Changing a minibinder against a conserved protein from Tepidicaulis

The surface this binder covers, on a conserved protein from Tepidicaulis, consists of one helix, the strands beside it and a few loops. It is largely hydrophobic, with charged side chains toward one end of the helix. The binder, 89 residues long, lays its second and third helices across it. All structures and binding effects here are computed, not measured, and they may be mistaken.

Target sequence: MTATPTFTIFILLRAAAPWLRLTHEERRKAASAAFAPWMENHPDAKIRYFDAEAFSGRCSDILQIETNNLAAHCGLMDRLRDSDLFTVPYYELIDIIPSVEDTFRAGNLAA

Starting binder: SEVKRAIDFFRRLLKETKDERVKYAIKLALAFLEQLYKVVEAKGKNVSKGDKKYYRMIMKNLFRGLIYISKKRDPEVYRRAKEYLKELD

Co-folded model of the target and the binder:
């Protein structure tokens, strides 16, 4: 293995009561404050957010982070840990699940 | 460090394991841990308690995955991975 694989990291979160009391605009502002400064320095970063509340008793939200630069990822986690998201708190960290995309199986399923 | 010890453990298992699926899982775990270890080294004394909790959560999941894939494929890897996970608690 001479190249670093791209990892897809799933971060499972549970919304806390303070988050649930926010309006949609307040939620957008809090999320933007936590992520935007880091994202400005990492324009190629691929972060997706999924609402899992209707589907899971384990978590309410899932972050999907695709990265081949784990140092940048850990820097994001450092920033989030100190943000309102985790200090008020708005969210509880439930789990962190690293993965790699299985392009072999993905190709087979598409065929 | 805790990450370095996990790397050493996975490296030893890789040398001893013959099952190709278990080997693949160990190689993926090492790829992640080796990159993580570079982060740990760069932070040095600045590794926080929050960092350590994050690293430990990841390491537990790597061992849970190894336990799952080795259960019917390699009893010795299964046993050793279960022991290690217990010590991470």
């Amino acid at each position: 293995m001479t190249a670093t694989p791209t990892f897809t990291i799933f971060i499972l979160l549970r919304a806390a009561a303070p988050w649930l009391r926010l309006t949609h605009e307040e939620r957008r502002k809090a999320a933007s404050a936590a992520f935007a400064p880091w994202m400005e320095n990492h324009p190629d970063a691929k972060i997706r957010y999924f609402d899992a509340e209707a589907f899971s008793g384990r978590c309410s939200d899932i972050l999907q982070i695709e990265t081949n630069n784990l140092a940048a990822h850990c820097g994001l986690m450092d920033r989030l840990r100190d943000s309102d998201l985790f200090t008020v708190p708005y969210y509880e960290l439930i789990d962190i699940i690293p993965s790699v995309e299985d392009t072999f199986r993905a190709g087979n399923l598409a065929a | 460090s805790e990450v370095k010890r996990a790397i050493d453990f996975f490296r030893r298992l890789l040398k001893e394991t013959k099952d190709e699926r278990v080997k693949y899982a160990i190689k993926l775990a090492l790829a992640f841990l080796e990159q993580l270890y570079k982060v740990v080294e760069a932070k040095g004394k600045n590794v926080s308690k929050g960092d350590k909790k994050y690293y430990r959560m990841i390491m537990k999941n790597l061992f849970r995955g190894l336990i799952y894939i080795s259960k019917k494929r390699d009893p010795e890897v299964y046993r050793r991975a279960k022991e290690y996970l217990k010590e991470l608690d």

Each step makes one or two changes to the parent sequence, meaning the best binder so far, and is judged against that parent.

Step 1. Arg21Met and Gln35Arg are made together in the binder's second helix. Arg21 lies near a like charge, the target's Arg105, while Gln35 rests against the target's Thr4 and Leu70 and hydrogen-bonds to the Leu70 backbone. Carrying both changes, the binder is probably much weaker than the parent. No reliable complex emerges. Losing the glutamine's hydrogen bond may outweigh any relief of charge repulsion, but the two effects cannot be separated.

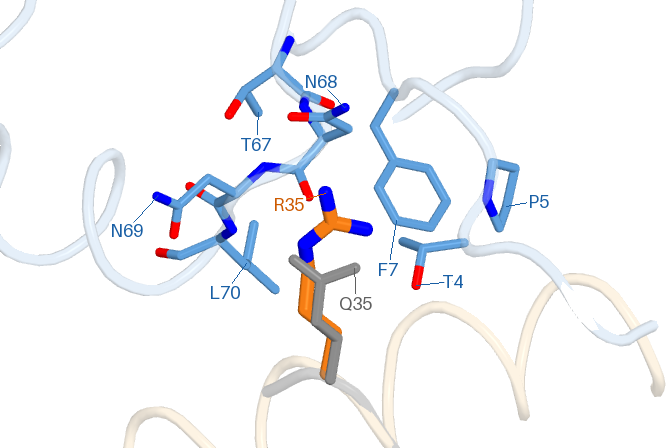
Gln35Arg, laid onto the earlier design's pose near Thr4, Asn68 and Leu70, with the old side chain gray, the new one orange and target residues blue. The close-ups each come from a single predicted structure, whose polar contacts are dashed; the text counts only contacts that most of the models share.

Step 2. Tyr54Phe removes a hydroxyl from the third helix, where the tyrosine hydrogen-bonds to the target's His73 and lies against Met77 and Ile96. In this variant the predicted hold on the target is weaker. The ring now meets Met77, Arg81 and Leu93, which suggests that the bond to His73 helps to position it.

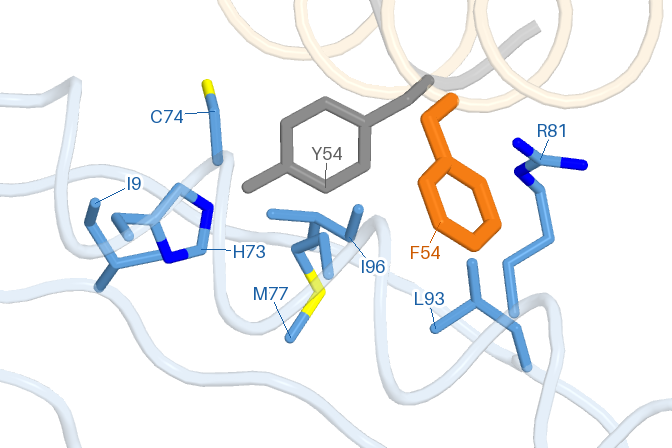
Tyr54Phe among the target's His73, Met77, Arg81, Leu93 and Ile96.

Step 3. Gln35Phe and Lys43Leu replace the glutamine bonded to the target's Leu70 backbone and the lysine that forms a salt bridge with its Asp78. The computed outcome for binding is a steep decline, with no dependable placement on the target. Neither hydrophobic side chain can supply the polar interaction it replaces, though either change could be responsible.

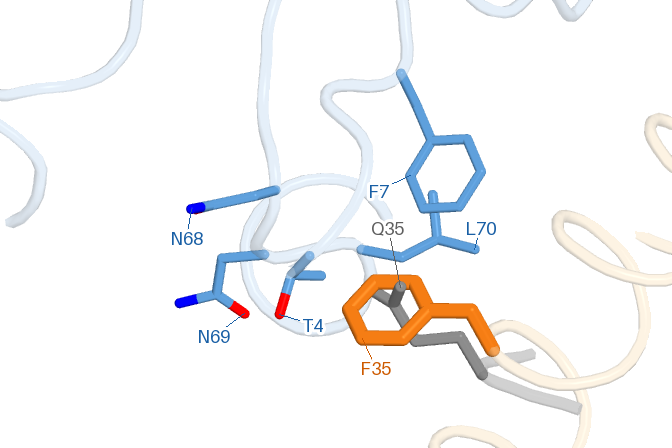
Gln35Phe near the target's Thr4, Asn68 and Leu70.

Step 4. Phe32Ser alters the middle of the second helix, where the ring sits among the target's Phe7, Ile9, Leu70 and Pro98. With serine there, the binder is expected to be far weaker than the parent. The prediction settles on no convincing arrangement, presumably because a small polar residue leaves this greasy patch unfilled.

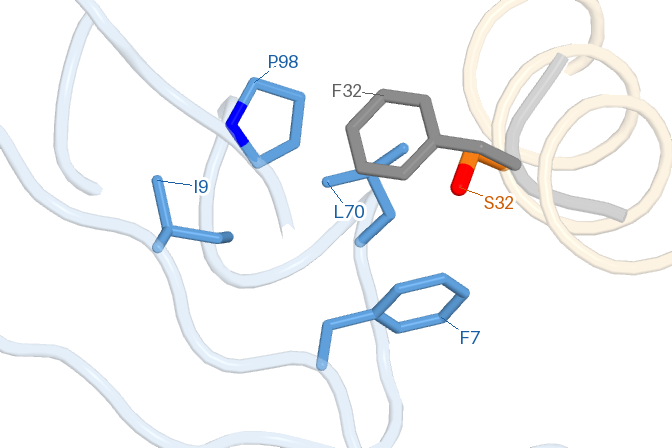
Phe32Ser beside the target's Phe7, Ile9, Leu70 and Pro98.

Step 5. Phe32Ile puts a branched hydrocarbon in place of the same ring. The variant's modelled grip is weaker. Isoleucine keeps the target's Phe7 and Pro98 but loses Ile9 and Leu70, so hydrophobicity alone seems insufficient without the ring's reach and flat shape.

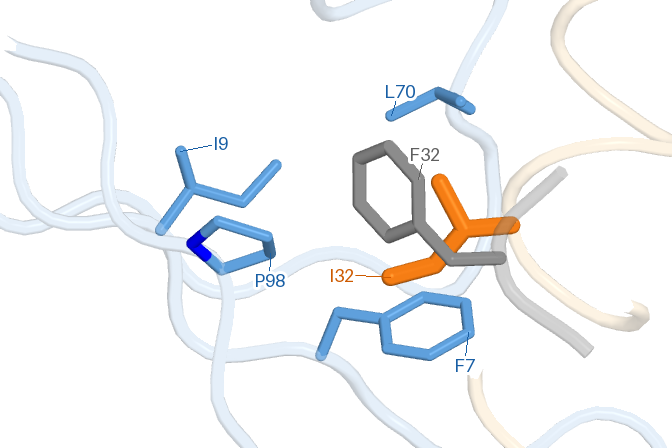
Phe32Ile with the target's Phe7, Ile9, Leu70 and Pro98.

Step 6. Ile58Ala shortens a third-helix side chain that leans on the target's Ile96. The predicted result is an improvement in binding, and this becomes the parent sequence. Alanine only grazes Ile96 and Pro98, while the binder's Met57 picks up the target's Ile94 and its Phe32 loses Ile9. Less bulk may let the helix settle better against the strand, although the contacts do not establish that.

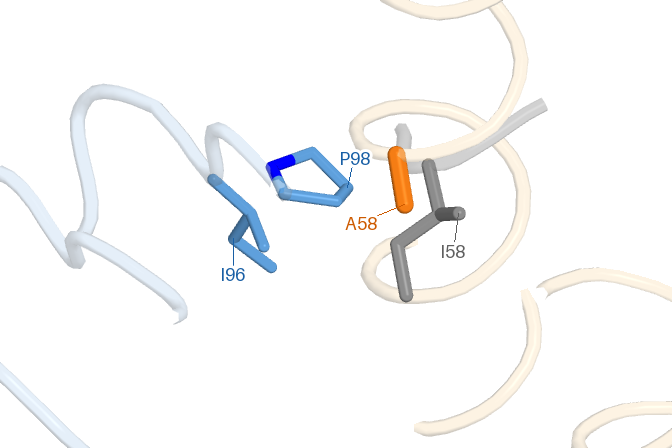
Ile58Ala opposite the target's Ile96 and Pro98.

Step 7. Tyr24Met replaces a ring early in the second helix that touches the target's Ala106. With this change the binder probably binds about as well as the parent, which is kept. Methionine finds no lasting partner on the target, so the tyrosine's contact appears to contribute little.

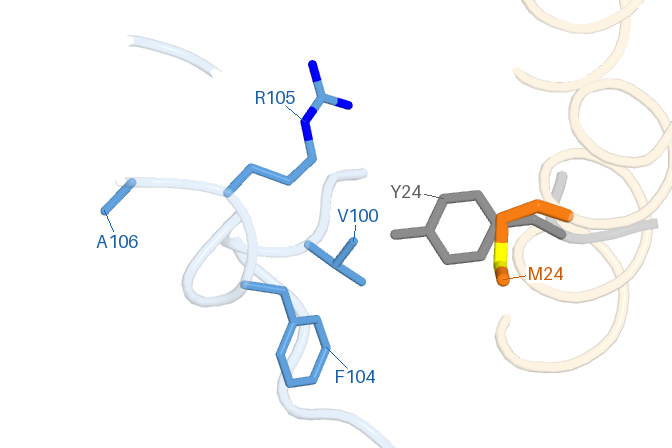
Tyr24Met near the target's Val100, Phe104, Arg105 and Ala106.

Step 8. Leu36Val trims a second-helix residue that, in this parent, only brushes the target's Leu70 and Cys74. The computed hold is essentially unchanged, and the change is not carried forward. Valine sits against Leu70, and the binder's Ala58 makes firmer contact with the target's Pro98. Either aliphatic residue seems adequate here.

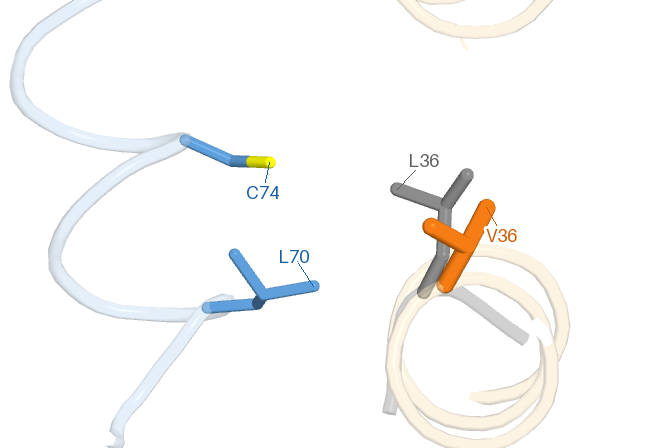
Leu36Val beside the target's Leu70 and Cys74.

Step 9. Ala31Ser adds a hydroxyl where the second helix meets the target's Pro5. The expected effect on binding is negligible, and alanine stays. Serine makes only glancing contact with Pro5 and Phe7, consistent with a rim position that tolerates a small residue of either polarity.

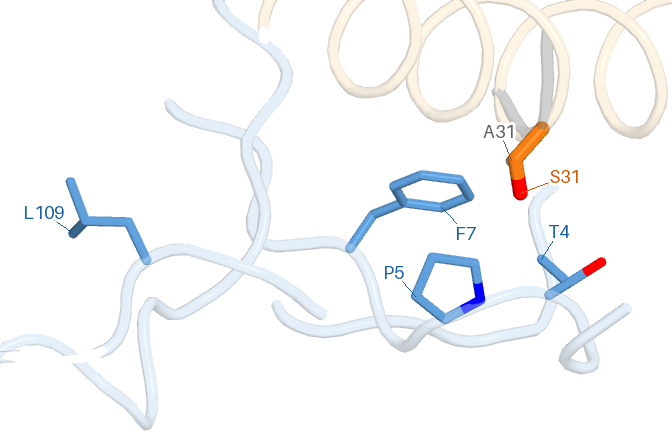
Ala31Ser near the target's Thr4, Pro5 and Phe7.

Step 10. Phe32Lys replaces the ring, which now lies against the target's Phe7, Leu70 and Pro98. Carrying the lysine, the binder is predicted to be much weaker than the parent. No trustworthy pose is found. Burying a charge among these nonpolar side chains would cost it its water without offering a partner.

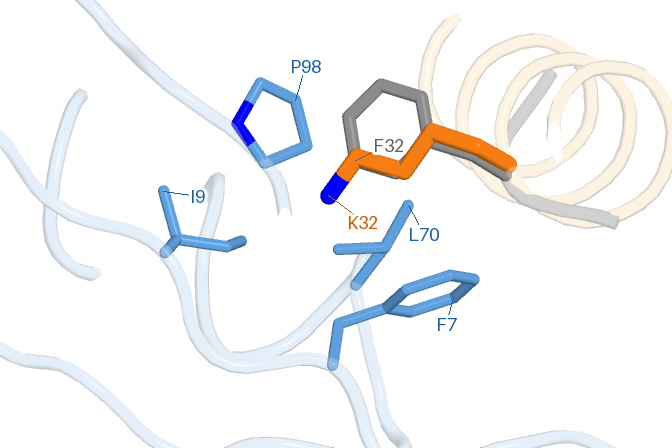
Phe32Lys, laid onto the earlier design's pose among the target's Phe7, Ile9, Leu70 and Pro98.

Step 11. Leu30Gln and Phe32Trp are made together in the second helix. Leu30 has no consistent contact with the target, while Phe32 occupies the patch just described. In this variant the modelled hold is far weaker. Gln30 also stays clear of the target, tryptophan reaches Phe7, Ile9, Leu70 and Pro98, and the binder's Val39 loses the target's Leu70. The contacts do not explain so large a drop. The bigger ring may crowd the interface, or losing Leu30 may unsettle the binder itself.

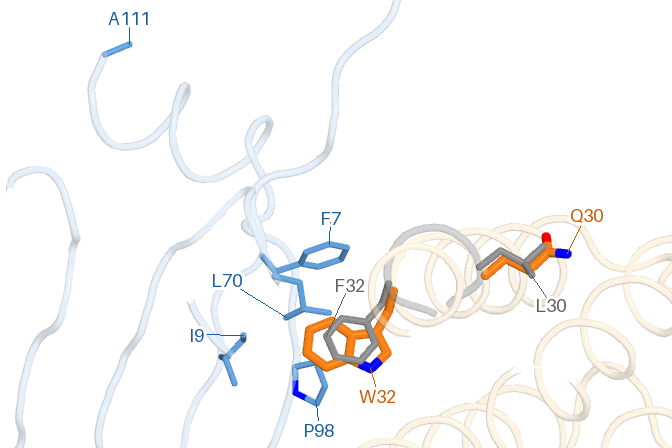
Phe32Trp and Leu30Gln, shown with the target's Phe7, Ile9, Leu70, Pro98 and Ala111.

Step 12. Tyr24Leu is another replacement for the ring touching the target's Ala106. The predicted outcome is no real change in binding, so the parent stands. Like methionine, leucine keeps no steady contact, which again suggests that this position is peripheral.

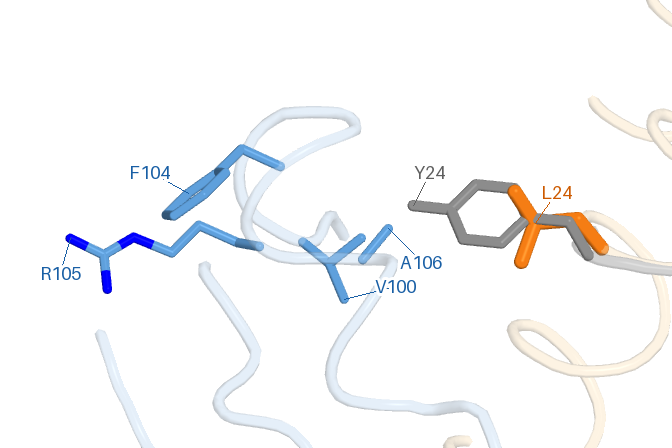
Tyr24Leu near the target's Val100, Phe104, Arg105 and Ala106.

Step 13. Lys43Tyr, made alone, replaces the second-helix lysine paired with the target's Asp78. With tyrosine there, the binder is probably far weaker than the parent, and it cannot be placed with confidence. Both variants that remove this positive charge fare badly, pointing to the salt bridge as an anchor, although the ring's bulk may also matter here.

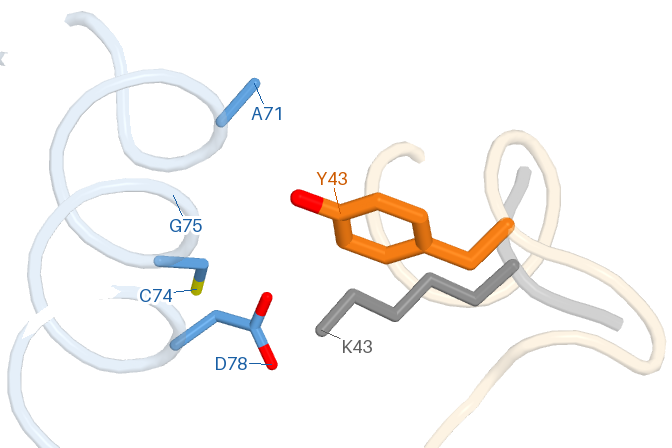
Lys43Tyr facing the target's Ala71, Cys74 and Asp78.

Step 14. Phe32His exchanges the ring against the target's Phe7, Leu70 and Pro98 for a smaller, polar one. The variant's computed hold is much weaker, and no well-defined complex results. Aromatic character is apparently not enough, perhaps because histidine's nitrogens need hydrogen-bond partners that these side chains cannot offer.

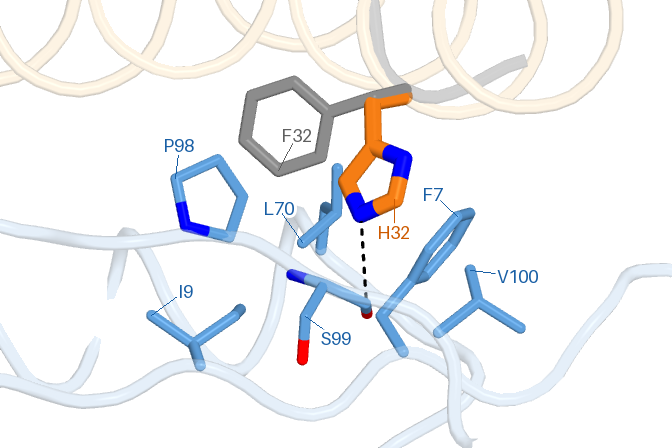
Phe32His among the target's Phe7, Ile9, Leu70 and Pro98.

Step 15. Met57Leu changes a third-helix residue lying along the target's strand from Leu93 to Ile96. Binding is predicted to improve, and the variant, which retains Ile58Ala, becomes the parent sequence. Leucine keeps Leu93, Asp95 and Ile96 but gives up Ile94. The binder's Lys53 now touches the target's Leu93 and hydrogen-bonds to its backbone, and Ala58 closes on Ile96, though Val39 loses Leu70. The shorter, less flexible side chain plausibly lets the helix seat more snugly.

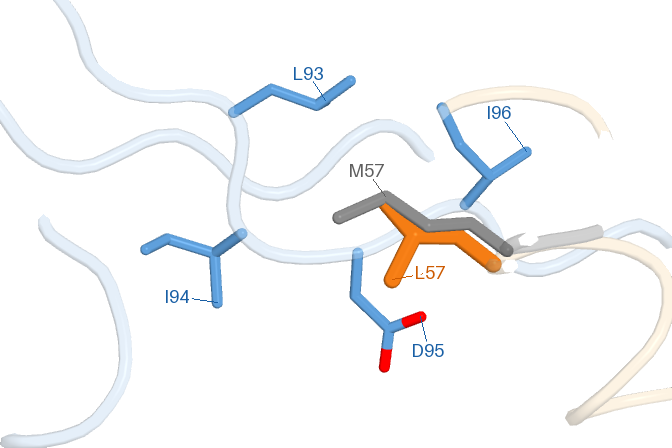
Met57Leu along the target's Leu93, Ile94, Asp95 and Ile96.

Step 16. Tyr54Phe is made on the new parent, where the tyrosine hydrogen-bonds to the target's His73 and lies against His73, Met77 and Ile96. Carrying it, the binder is expected to be far weaker. The ring touches His73, Cys74 and Ile96 but cannot make the hydrogen bond. The binder also loses the bond from Lys53 to the target's Leu93 and the contact of Ala58 with Ile96, so the hydroxyl may help to align the whole helix.

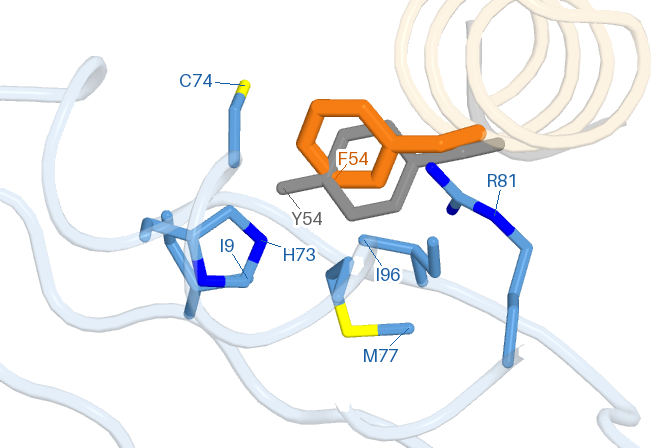
Tyr54Phe with the target's His73, Cys74, Met77 and Ile96.

Step 17. Leu57Tyr enlarges the residue resting on the target's Leu93, Asp95 and Ile96. In this variant the predicted hold is weaker. Tyrosine adds Ile94 and the binder's Val39 regains Leu70, but Lys53 loses its bond to the target's backbone and Ala58 loses Ile96. Much the same pattern goes with methionine, suggesting that longer side chains prop the helix away from the strand.

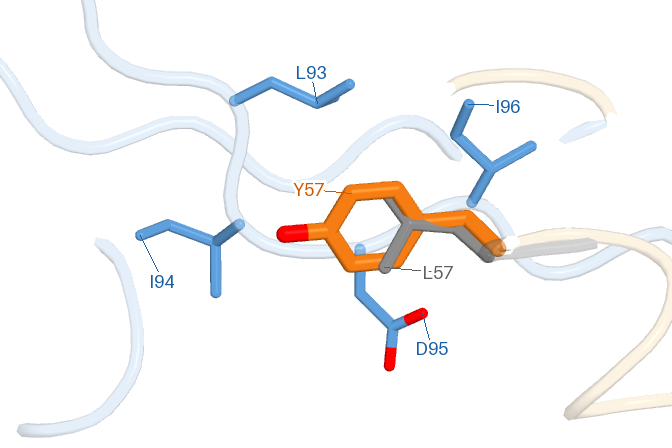
Leu57Tyr along the target's Leu93, Ile94, Asp95 and Ile96.

Step 18. Tyr54Gln puts a flexible amide in place of the ring bonded to the target's His73. The modelled outcome is a decline in binding. Glutamine touches Met77, Leu93 and Ile96 and hydrogen-bonds to Arg81 instead. The binder's Leu36 gains the target's Leu70, but Gly50 loses its backbone bond to Arg81 and Lys53 leaves Leu93. A hydrogen bond elsewhere apparently cannot replace the one to His73, which every substitution here loses.

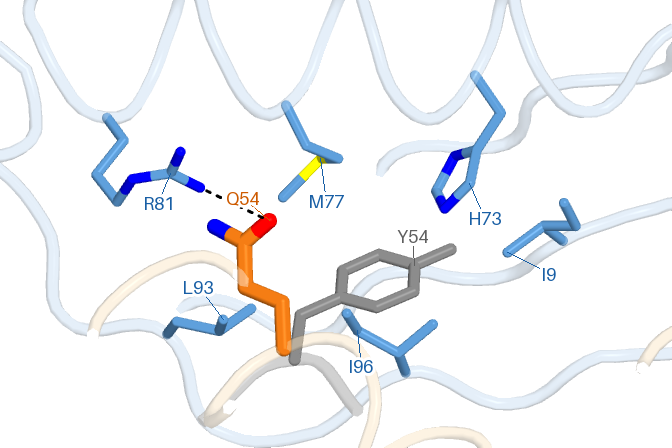
Tyr54Gln among the target's His73, Met77, Arg81, Leu93 and Ile96.

Step 19. Lys53Gln and Asn61Ser are made together in the third helix. Lys53 touches the target's Leu93 and bonds to its backbone, while Asn61 hydrogen-bonds to Asp95 and the Ile96 backbone. With both changes the binder is probably stronger than the parent, and both are kept. Ser61 preserves the asparagine's bonds, and Gln53 stays against Leu93 without the backbone bond. The binder's Val39 regains the target's Leu70, while Gln35 loses Thr4. Serine may allow a closer approach, but the contacts do not clearly explain the gain, and neither change can be credited alone.

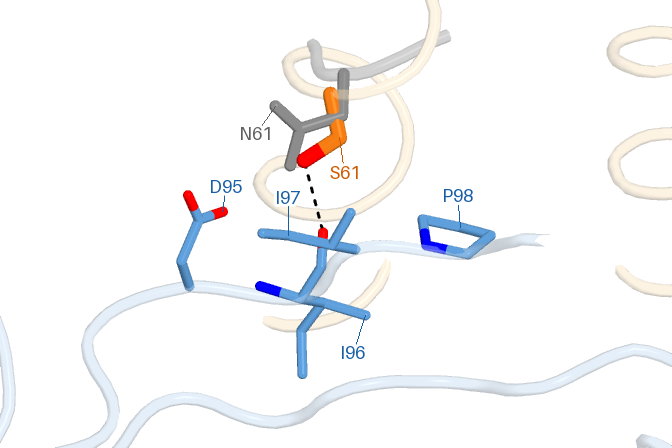
Asn61Ser beside the target's Asp95, Ile96, Ile97 and Pro98.

The best design overall carries Lys53Gln, Met57Leu, Ile58Ala and Asn61Ser, all in the third helix. It is predicted to bind far better than the starting binder, with a confidently modelled interface.

Final binder: SEVKRAIDFFRRLLKETKDERVKYAIKLALAFLEQLYKVVEAKGKNVSKGDKQYYRLAMKSLFRGLIYISKKRDPEVYRRAKEYLKELD

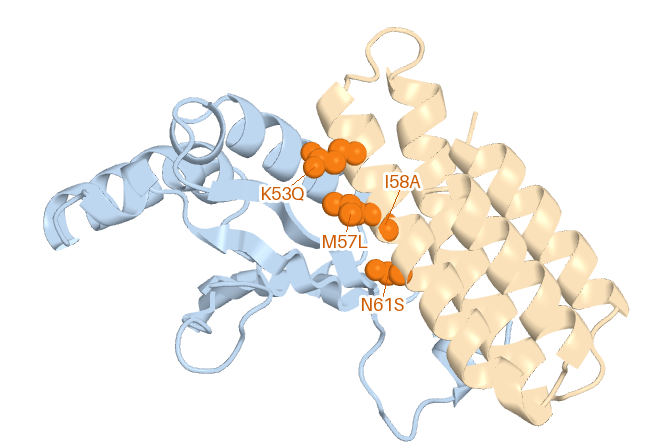
The whole final complex, with the target pale blue, the binder pale orange and the side chains that differ from the start as orange spheres.

On the binder's second helix, the predictions favor phenylalanine at 32, covering the target's Phe7, Leu70 and Pro98, and lysine at 43, paired with Asp78. Smaller, polar or charged residues at 32 are best avoided, as is trading the charge at 43 for an aromatic ring. Tryptophan at 32 and replacements for Gln35 also fare badly, though only in combination with other changes. The binder's Leu28, against the target's Val100, and Val39, against Leu70, Ala71 and Cys74, add hydrophobic cover but are never varied. Positions 24, 31 and 36 tolerate the substitutions tried without gaining from them.

On the third helix, the predictions favor tyrosine at 54, with its ring against the target's Met77 and Ile96 and its hydroxyl bonded to His73. The binder's Gly50 and Asp51 engage the target's Arg81, though their importance is untested. Along the strand from Leu93 to Ile96, compact side chains do best: leucine at 57 and alanine at 58, with serine at 61 as a small hydrogen-bonding partner, tested only alongside glutamine at 53. Extra bulk along that strand is best avoided, even when it reaches more of the target.